# Side-chain swaps in an antibody Fv designed against a Veg family protein

The target was a Veg family protein from Bacillota: MRKAKLQLEAVKAALEKMRGEYVVMNINRGRNKFERAEGVLTDLYPSIFTVVSDGKVTSYSYNDILSRNIRFCAKK

The starting Fv, numbered sequentially along each chain, was: VH: EVKLQESGPGLVAPSQSLSITCTVSGFSLTDSFINWVRQPPGKGLEWLGMIIEEGLAVYNSALKSRLSISKDNSKSQVFLKMNSLQTDDTARYYCARYDSEGDYIYFGYWGQGTSVTVSS VL: DIELTQSPASLAVSLGQRATISCRASKSLLDDGKNYLFWYQQKPGQPPKLLIYLASTRASGVPDRFWGSGSGTDFTLNIHPVEEEDAATYYCQHNLEIQFTFGAGTKLEIK

In silico complex, binder last:
Amino acid sequence: MRKAKLQLEAVKAALEKMRGEYVVMNINRGRNKFERAEGVLTDLYPSIFTVVSDGKVTSYSYNDILSRNIRFCAKK
Amino acid sequence: EVKLQESGPGLVAPSQSLSITCTVSGFSLTDSFINWVRQPPGKGLEWLGMIIEEGLAVYNSALKSRLSISKDNSKSQVFLKMNSLQTDDTARYYCARYDSEGDYIYFGYWGQGTSVTVSS
Amino acid sequence: DIELTQSPASLAVSLGQRATISCRASKSLLDDGKNYLFWYQQKPGQPPKLLIYLASTRASGVPDRFWGSGSGTDFTLNIHPVEEEDAATYYCQHNLEIQFTFGAGTKLEIK
């Protein structure tokens, strides 16, 4: 669907501007129970991006931003 | 009833920053993508950017170094900030809702716009 | 970025006649059988109003005298018969990809 493709494209473009920056996110673990995650946004792949915290790399899906299972927090 | 309303400073000196607020009602800002579009007097429309979520926006590539778009869902407000204003930034600034009909998108609801003049 | 070139920049048309406005895209706007080209009407002192979506489909409440045609890179907005209230500036706009752009506009005046 073109709408979904545009929205995904917008998310990827927004994250590209944030590459190398420290990000703070709230992650839905199910039943709207959100858990905080943070670190440096490092790499953008076709369907996922990575965040590095304390030397550990975690991958996240762009689609989880669109579904609001990942919610970015305002920068400090 | 869907409504968008812009509020801005009117007159700004060159090299200063512009801050404009778009206040929305009649729909959920949390679930909406709000766009900024400007129009210099007697000239055409220029898309400035779109807020996707608190802390996540996409910008017109030619202007991105000077722009910041943010929102506060709890206040139903979207914010545009533009730095290093010059006289050619004089324009009417609109916020518009990214609307969809099935798989198609368009700008279906616009505010009235707020006039900004950059002059010394 | 996709550039949209409108022509003419302005035109003057007598009541009851046909106005024809052209929009050319630097890249095909056709995707999966649909043209992601939109026409907006803007009257002085007002925000733009959606007129045509997907090149040829009229928005709700738009009279039959407005109709769009074209595909790929070449698009046309037609107004026939032209009425006094049609005096406005008309913009084409695309949303095929995220850097949304507008044509420079075509001002329609009634003779």
């Amino acid at each position: 669907m073109r709408k979904a493709k545009l929205q995904l494209e917008a998310v990827k473009a927004a994250l590209e501007k944030m590459r190398g920056e420290y990000v703070v996110m709230n992650i839905n673990r199910g039943r709207n129970k959100f858990e905080r995650a943070e670190g440096v946004l490092t790499d953008l792949y076709p369907s996922i991006f990575t965040v590095v915290s304390d030397g550990k790399v975690t991958s996240y899906s762009y689609n989880d931003i669109l579904s609001r299972n990942i919610r970015f927090c305002a920068k400090k | 009833e869907v409504k968008l309303q812009e509020s801005g400073p009117g007159l700004v000196a060159p090299s200063q920053s512009l801050s404009i607020t778009c206040t929305v009602s009649g729909f959920s800002l949390t679930d909406s993508f709000i766009n900024w579009v400007r129009q210099p007097p007697g000239k055409g429309l220029e898309w400035l950017g779109m807020i996707i979520e608190e802390g996540l926006a996409v910008y017109n590539s030619a202007l991105k170094s000077r722009l910041s778009i943010s929102k506060d869902n709890s206040k139903s407000q979207v914010f545009l900030k533009m730095n290093s204003l010059q006289t050619d930034d004089t324009a009417r600034y609109y916020c518009a809702r990214y609307d969809s009909e099935g798989d198609y998108i368009y700008f279906g609801y616009w505010g009235q716009g707020t006039s900004v003049t950059v002059s010394s | 970025d996709i550039e949209l070139t409108q022509s003419p920049a302005s035109l003057a048309v007598s009541l009851g006649q046909r106005a024809t406005i052209s929009c050319r895209a630097s890249k095909s706007l056709l995707d999966d059988g649909k043209n992601y080209l939109f026409w907006y009407q803007q009257k002085p002192g007002q925000p733009p109003k959606l007129l045509i979506y997907l090149a040829s489909t009229r928005a709700s409440g738009v009279p039959d005298r407005f109709w769009g045609s074209g595909s790929g890179t070449d698009f046309t907005l037609n107004i026939h018969p032209v009425e006094e209230e049609d005096a406005a500036t008309y913009y084409c706009q695309h949303n095929l990809e995220i850097q949304f752009t507008f044509g420079a506009g075509t001002k329609l005046e009634i003779k």

All structures and all effects of sequence changes were computed predictions rather than measurements.

## VH I105F

Judged against the starting design, VH I105F conferred no clear change in predicted binding. In CDR-H3, VH Ile105 lay against target Lys3 and Leu6. Phenylalanine kept both contacts and reached target Gln7, but this brought no evident benefit, and isoleucine stayed.

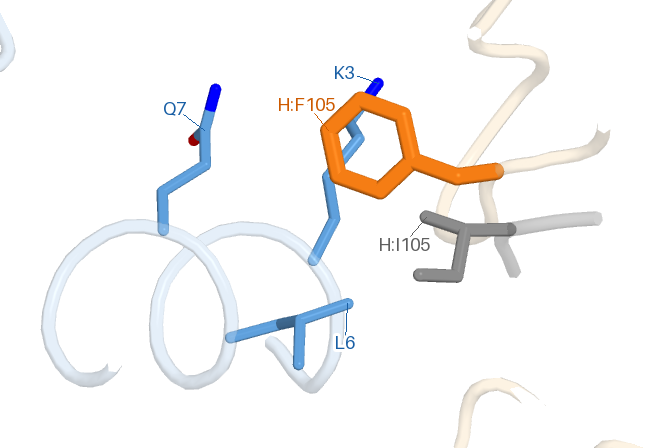
VH I105F beside target Lys3, Leu6 and Gln7, with the old side chain gray, the new one orange and target residues blue. In every panel, a dashed line is a polar contact in that particular model; only those that persist from model to model count as bonds in the text.

## VH G55I

VH G55I was a probable improvement in binding. Glycine at this CDR-H2 position had only grazed target Met18, whereas isoleucine rested on target Phe72 and Cys73. VH Thr30 also gained contact with target Arg68. The branched hydrocarbon presumably buried a nonpolar surface that glycine could not cover. This mutant became the running best.

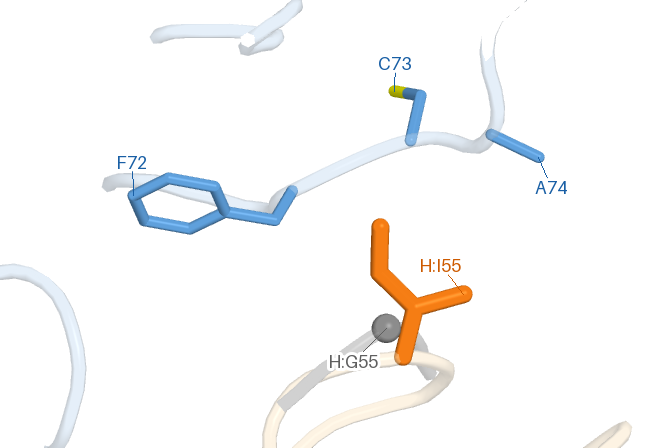
VH G55I with target Phe72, Cys73 and Ala74.

## VH E101G

VH E101G likely left complex formation unaffected. Neither residue held a stable target contact from this CDR-H3 position, which may explain why the charge was dispensable. Neighboring VH Gly102 gained a backbone hydrogen bond to target Lys3, but the swap was not kept.

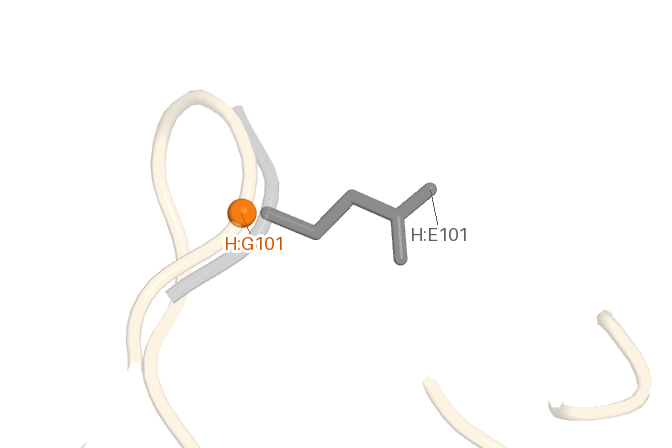
VH E101G, with no target residue near enough to be drawn.

## VH F33W and VL L96Y

In predicted binding, VH F33W with VL L96Y tied with the running best. In CDR-H1, VH Phe33 had touched target Gln7, and tryptophan extended this to target Ala10 and Leu66. In CDR-L3, VL Tyr96 lay against target Arg2 and preserved the backbone hydrogen bond to it. Among other shifts, target Arg68 exchanged its contact with VH Thr30 for a salt bridge to VH Asp31. The larger rings together offered no net gain and were set aside.

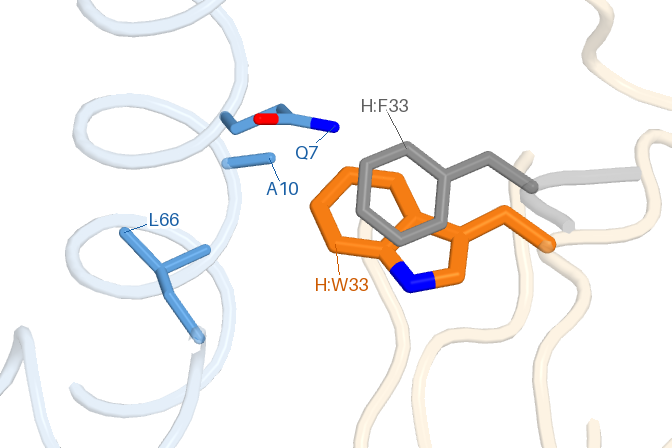
VH F33W with target Gln7, Ala10 and Leu66.

## VH E53D/Y98L and VL E97T

If VH E53D/Y98L and VL E97T were made, binding would probably be improved. In CDR-H2, VH Glu53 had formed a salt bridge with target Arg68 and a hydrogen bond to the backbone of target Phe72. The shorter aspartate kept the hydrogen bond, gave up the bridge and met target Arg71, while the backbone of VH Ile52 now bonded to target Arg68.

In CDR-H3, VH Leu98 lost the tyrosine's faint contacts with target Lys3 and Gln7. In CDR-L3, VL Thr97 skimmed target Leu6 and Glu9 as glutamate had. A better-seated CDR-H2 was a plausible cause, since VH Ile55 and Val58 also gained contact with target Met18 and Ala10, respectively, but no single swap could be credited. All three were carried forward.

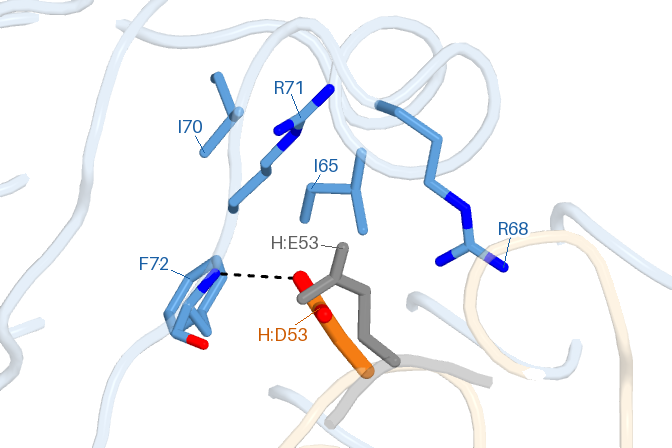
VH E53D with target Ile65, Arg68, Ile70, Arg71 and Phe72.

## VH V58M and VL I98K

The binder bearing VH V58M and VL I98K was predicted to underperform the running best. In CDR-H2, VH Val58 had covered target Ala10 and Ala13, and methionine retained only Ala10. In CDR-L3, VL Ile98 had lain on target Glu9 and Ala10, with a backbone hydrogen bond to Glu9. Lysine formed a salt bridge with that glutamate and reached target Ala13, but lost the hydrogen bond and the Ala10 contact. Hydrogen bonds from VH to target Arg68 and Phe72 also disappeared. The new charge pairing apparently could not offset a poorer fit, and both swaps were dropped.

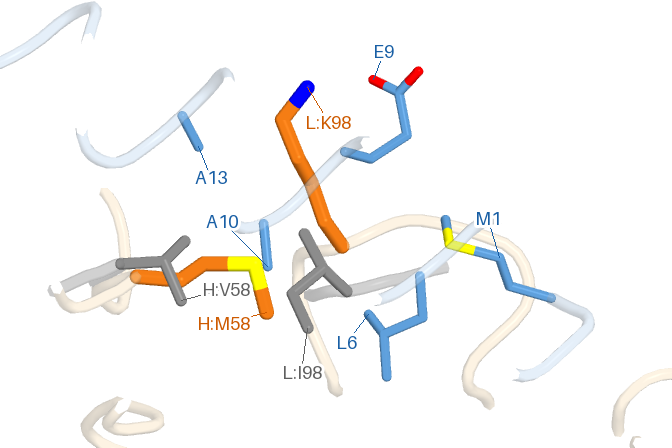
VL I98K and VH V58M with target Met1, Leu6, Glu9, Ala10 and Ala13.

## VH D53N/S100A and VL I98G

Judged against the running best, VH D53N/S100A with VL I98G conferred greatly diminished predicted binding. The mutant could not be placed reliably on the target, so its contacts were unknown. Chemically, it lacked the charge of VH Asp53 beside target Arg71, the hydroxyl through which VH Ser100 in CDR-H3 had bonded to target Lys3, and the VL Ile98 side chain over target Glu9 and Ala10. Any of these losses could have contributed, and the mutant was discarded.

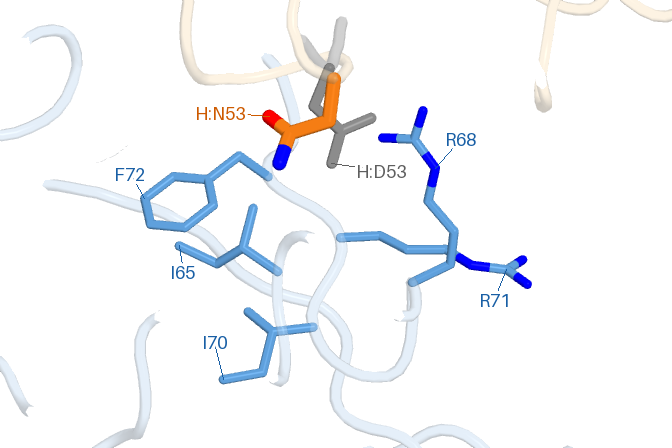
VH D53N laid onto the earlier design's pose, with target Ile65, Arg68, Ile70, Arg71 and Phe72.

## VL I98A

VL I98A was a probable impairment to binding. Alanine still touched target Glu9 and Ala10 and kept the backbone hydrogen bond, so the cost may have come from burying less of the helix surface. Elsewhere, VH Val58 left target Ala10, VL Phe100 met target Leu6, and target Arg68 traded a hydrogen bond with VH Thr30 for a salt bridge with VH Asp53. Isoleucine was retained.

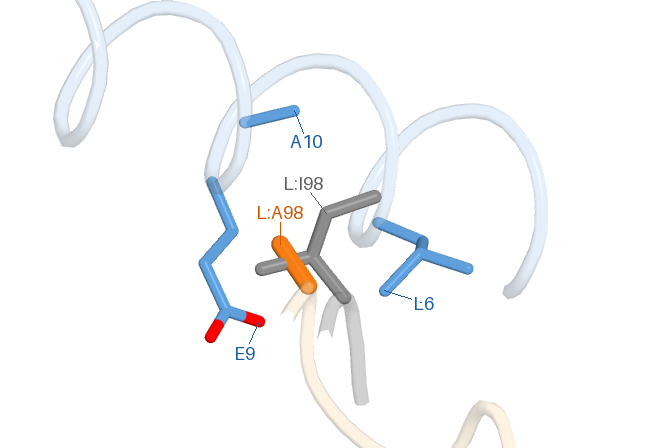
VL I98A with target Leu6, Glu9 and Ala10.

## VL L96Y

On its own, VL L96Y likely left complex formation unaffected. Both residues lay against target Arg2 and bonded to it through the backbone, an interaction that need not depend on the side chain. Leucine stayed.

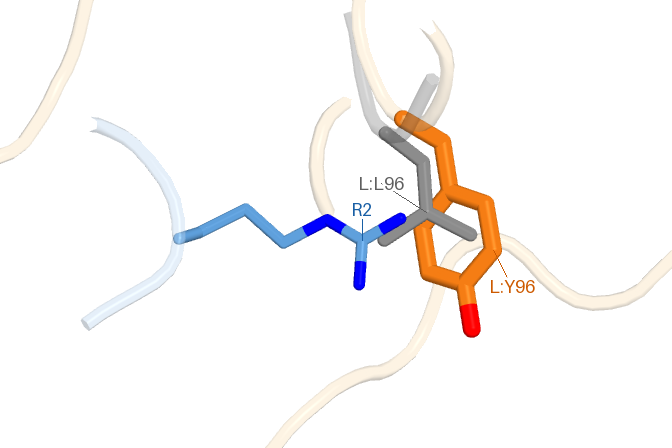
VL L96Y with target Arg2.

## VH E101G and VL I98A

Between VH E101G with VL I98A and the running best, the predicted advantage went to the running best. VH position 101 again made no lasting contact. VL Ala98 remained on target Glu9 and Ala10 but lacked the backbone hydrogen bond, and VH Val58 again left target Ala10. The earlier single mutants pointed to the alanine as the cause. Neither swap was kept.

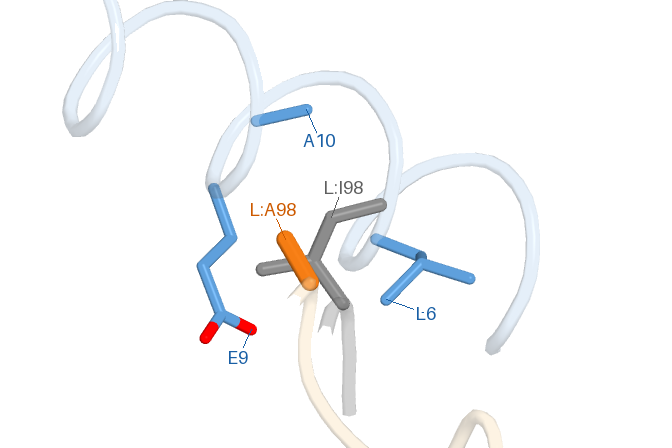
VL I98A in the double mutant, with target Leu6, Glu9 and Ala10.

## VH Y59D

If VH Y59D were made, binding would probably be untouched. In CDR-H2, VH Tyr59 had leaned on target Lys17, and aspartate formed a salt bridge instead. That lysine gained a hydrogen bond to the backbone of VH Ala57 but lost those to framework residues VH Lys64 and Leu67. The changes may have canceled out, and tyrosine remained.

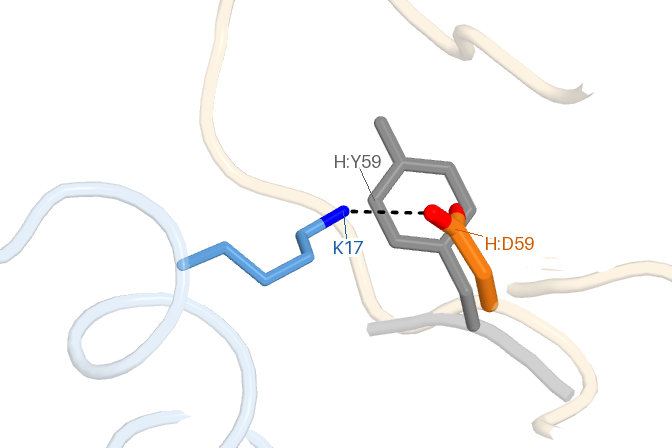
VH Y59D with target Lys17.

## VH D53Y/D103T

The binder bearing VH D53Y/D103T outperformed the running best in predicted binding. VH Tyr53 abandoned the aspartate's contacts with target Arg71 and Phe72 and settled against target Val11, Ile65 and Arg68. Target Arg68 lost its hydrogen bonds to VH Thr30 and Ile52 but paired with VH Glu54, and VH Leu56 replaced VH Ile55 on target Met18.

In CDR-H3, VH Asp103 had touched target Met1 and Arg2 and bonded to the backbone of Arg2 and Lys3. Threonine made only a backbone-to-backbone hydrogen bond with target Lys3. The contacts suggested a gain from burying the aromatic ring while a neighbor supplied the charge, although neither swap was tested alone. Both were carried forward.

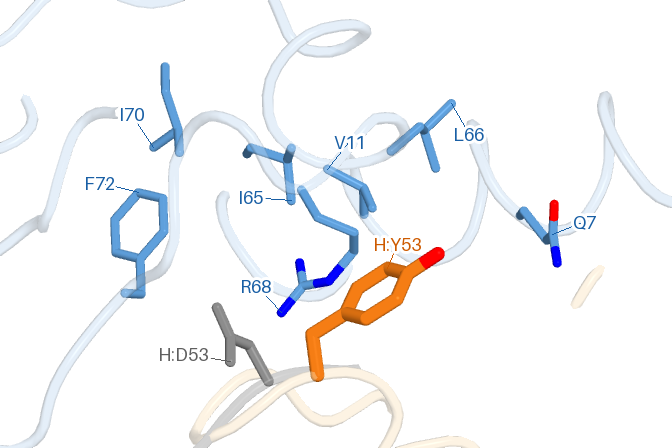
VH D53Y with nearby target residues, including Val11, Ile65, Arg68 and Phe72.

## VH F33D/V58F

Judged against the running best, VH F33D/V58F conferred sharply diminished predicted binding. VH Phe33 had by now only brushed target Gln7, and aspartate found no stable partner. VH Phe58 kept target Ala10 but lost Ala13. Also gone were the VH Ile52 contact with target Val11, the VH Glu54 salt bridge and the VL Ile98 hydrogen bond. A bulky ring against the helix, or a charge in place of an aromatic residue, may have unseated the loops. The mutant was rejected.

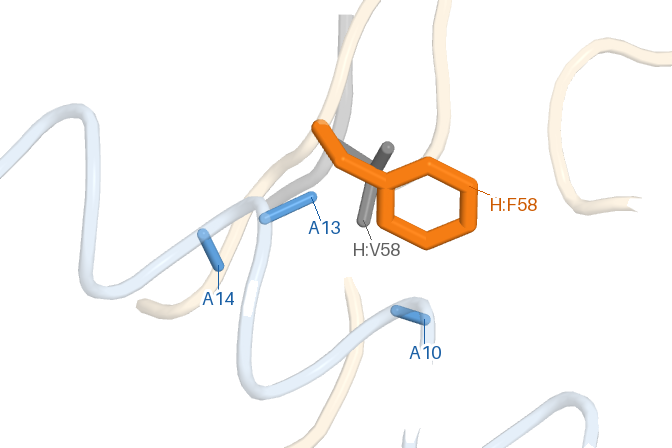
VH V58F with target Ala10, Ala13 and Ala14.

## VH F33V/Y53E and VL D31N

VH F33V/Y53E with VL D31N was a probable impairment, and a large one. VH Glu53 took over the salt bridge to target Arg68 from VH Glu54, while forfeiting the tyrosine's nonpolar contacts. VH Val33 lost the slight contact with target Gln7, and in CDR-L1, neutral VL Asn31 could not sustain the aspartate's salt bridge to target Arg2. VH Ile52 and Ile55 also parted from target Val11 and Phe72, respectively. Both packing and charge pairing seemed to suffer, and none of the swaps was kept.

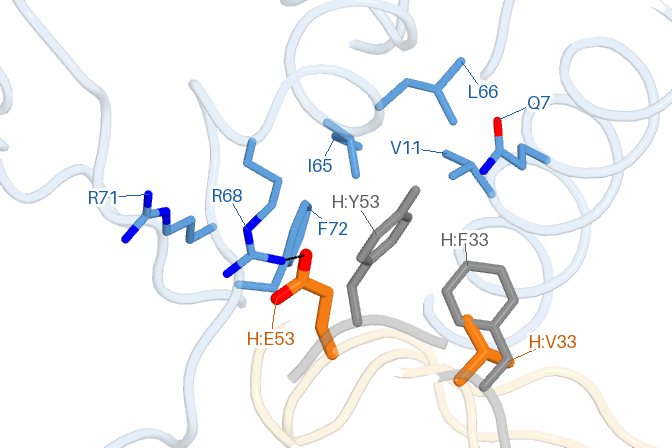
VH F33V/Y53E with nearby target residues, including Gln7, Val11, Ile65 and Arg68.

## VH I105W

VH I105W likely left complex formation unaffected. Like phenylalanine earlier, tryptophan kept target Lys3 and Leu6 and added Gln7. The site appeared to tolerate bulk without rewarding it, and isoleucine stayed.

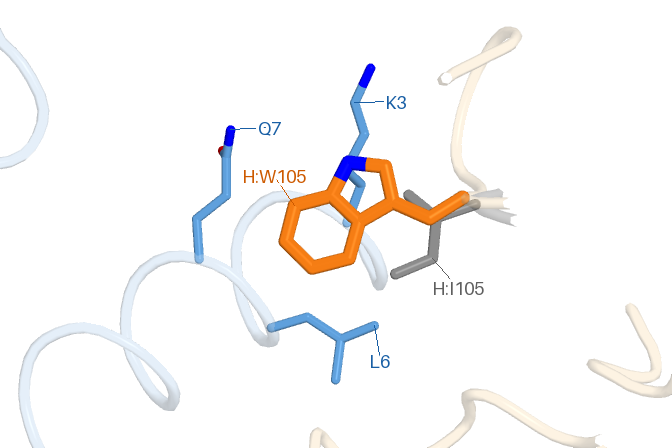
VH I105W with target Lys3, Leu6 and Gln7.

## VH M50Y/I52L/V58W

Against VH M50Y/I52L/V58W, the running best held a large predicted advantage. Within CDR-H2, VH Tyr50 pressed on target Ala10, which methionine had scarcely reached, and VH Leu52 kept target Ala10 but lost Val11. VH Trp58 shifted from target Ala10 and Ala13 to Ala13, Ala14 and Lys17, and that lysine lost its framework hydrogen bonds. The added bulk may have prevented a close approach to the alanine-rich helix, though the swaps were not separated. The mutant was dropped.

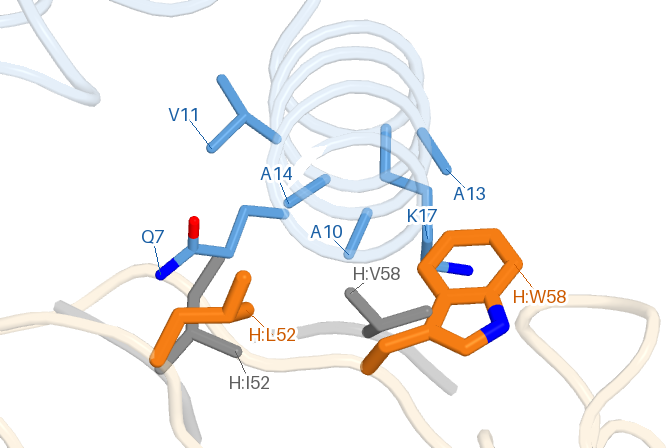
VH I52L/V58W with target Gln7, Ala10, Val11, Ala13, Ala14 and Lys17.

## VL T97E/I98V

If VL T97E/I98V were made, binding would probably be about the same. The restored VL Glu97, like threonine, made only glancing contact with target Leu6 and Glu9. VL Val98 preserved the isoleucine's contacts and hydrogen bond and added target Leu6, suggesting that a smaller branched side chain sufficed where alanine had not. The running best was unchanged.

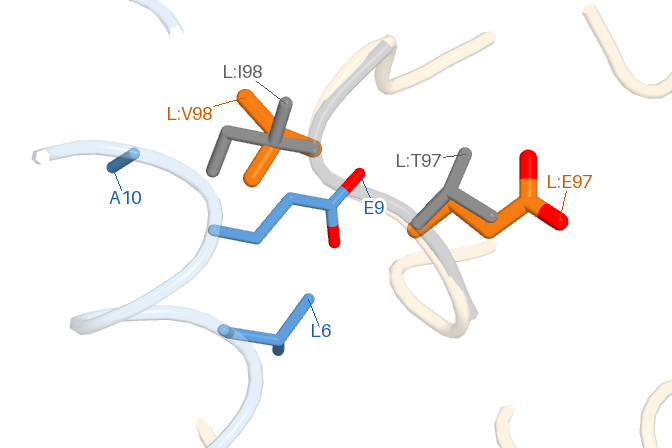
VL T97E/I98V with target Leu6, Glu9 and Ala10.

## VH E53Y/G55I/Y98L/D103T and VL E97T

The best design overall carried these five swaps, had a confidently modeled interface and was predicted to bind far better than the starting Fv: VH: EVKLQESGPGLVAPSQSLSITCTVSGFSLTDSFINWVRQPPGKGLEWLGMIIYEILAVYNSALKSRLSISKDNSKSQVFLKMNSLQTDDTARYYCARLDSEGTYIYFGYWGQGTSVTVSS VL: DIELTQSPASLAVSLGQRATISCRASKSLLDDGKNYLFWYQQKPGQPPKLLIYLASTRASGVPDRFWGSGSGTDFTLNIHPVEEEDAATYYCQHNLTIQFTFGAGTKLEIK

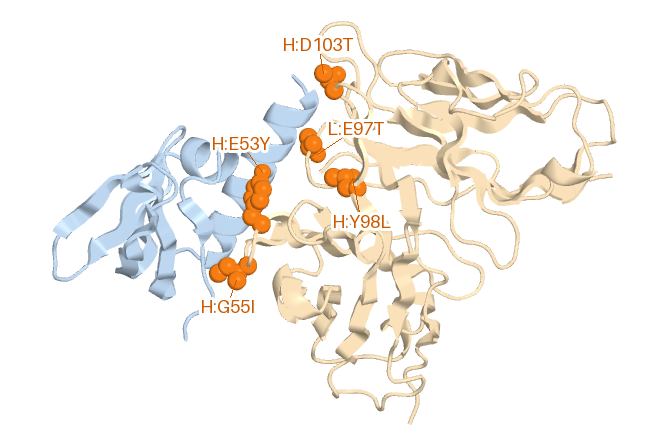
The final complex, with the target pale blue, the binder pale orange and side chains that differ from the start as orange spheres.

The predictions favored a largely hydrophobic CDR-H2, with VH Ile55 on target Phe72, Cys73 and Ala74, and VH Tyr53 on target Val11, Ile65 and Arg68, beside an acidic VH Glu54 paired with that arginine. Of these, only the isoleucine's benefit was isolated. Along the target helix from Glu9 to Ala13, they favored compact, branched side chains: VH Ile52, VH Val58, and isoleucine or valine at VL 98. Near the target's N-terminus, the best design retained polar partners, VL Asp31 for Arg2 and VH Ser100 for Lys3.

Larger rings at VH 105 or VL 96 brought no predicted gain. The predictions argued against trimming VL 98 to alanine and, on the evidence of combined swaps only, against glycine or lysine there, bulk at VH 58, loss of the aromatic rings at VH 33 and 53, and removal of the polar partners of target Arg2 and Lys3.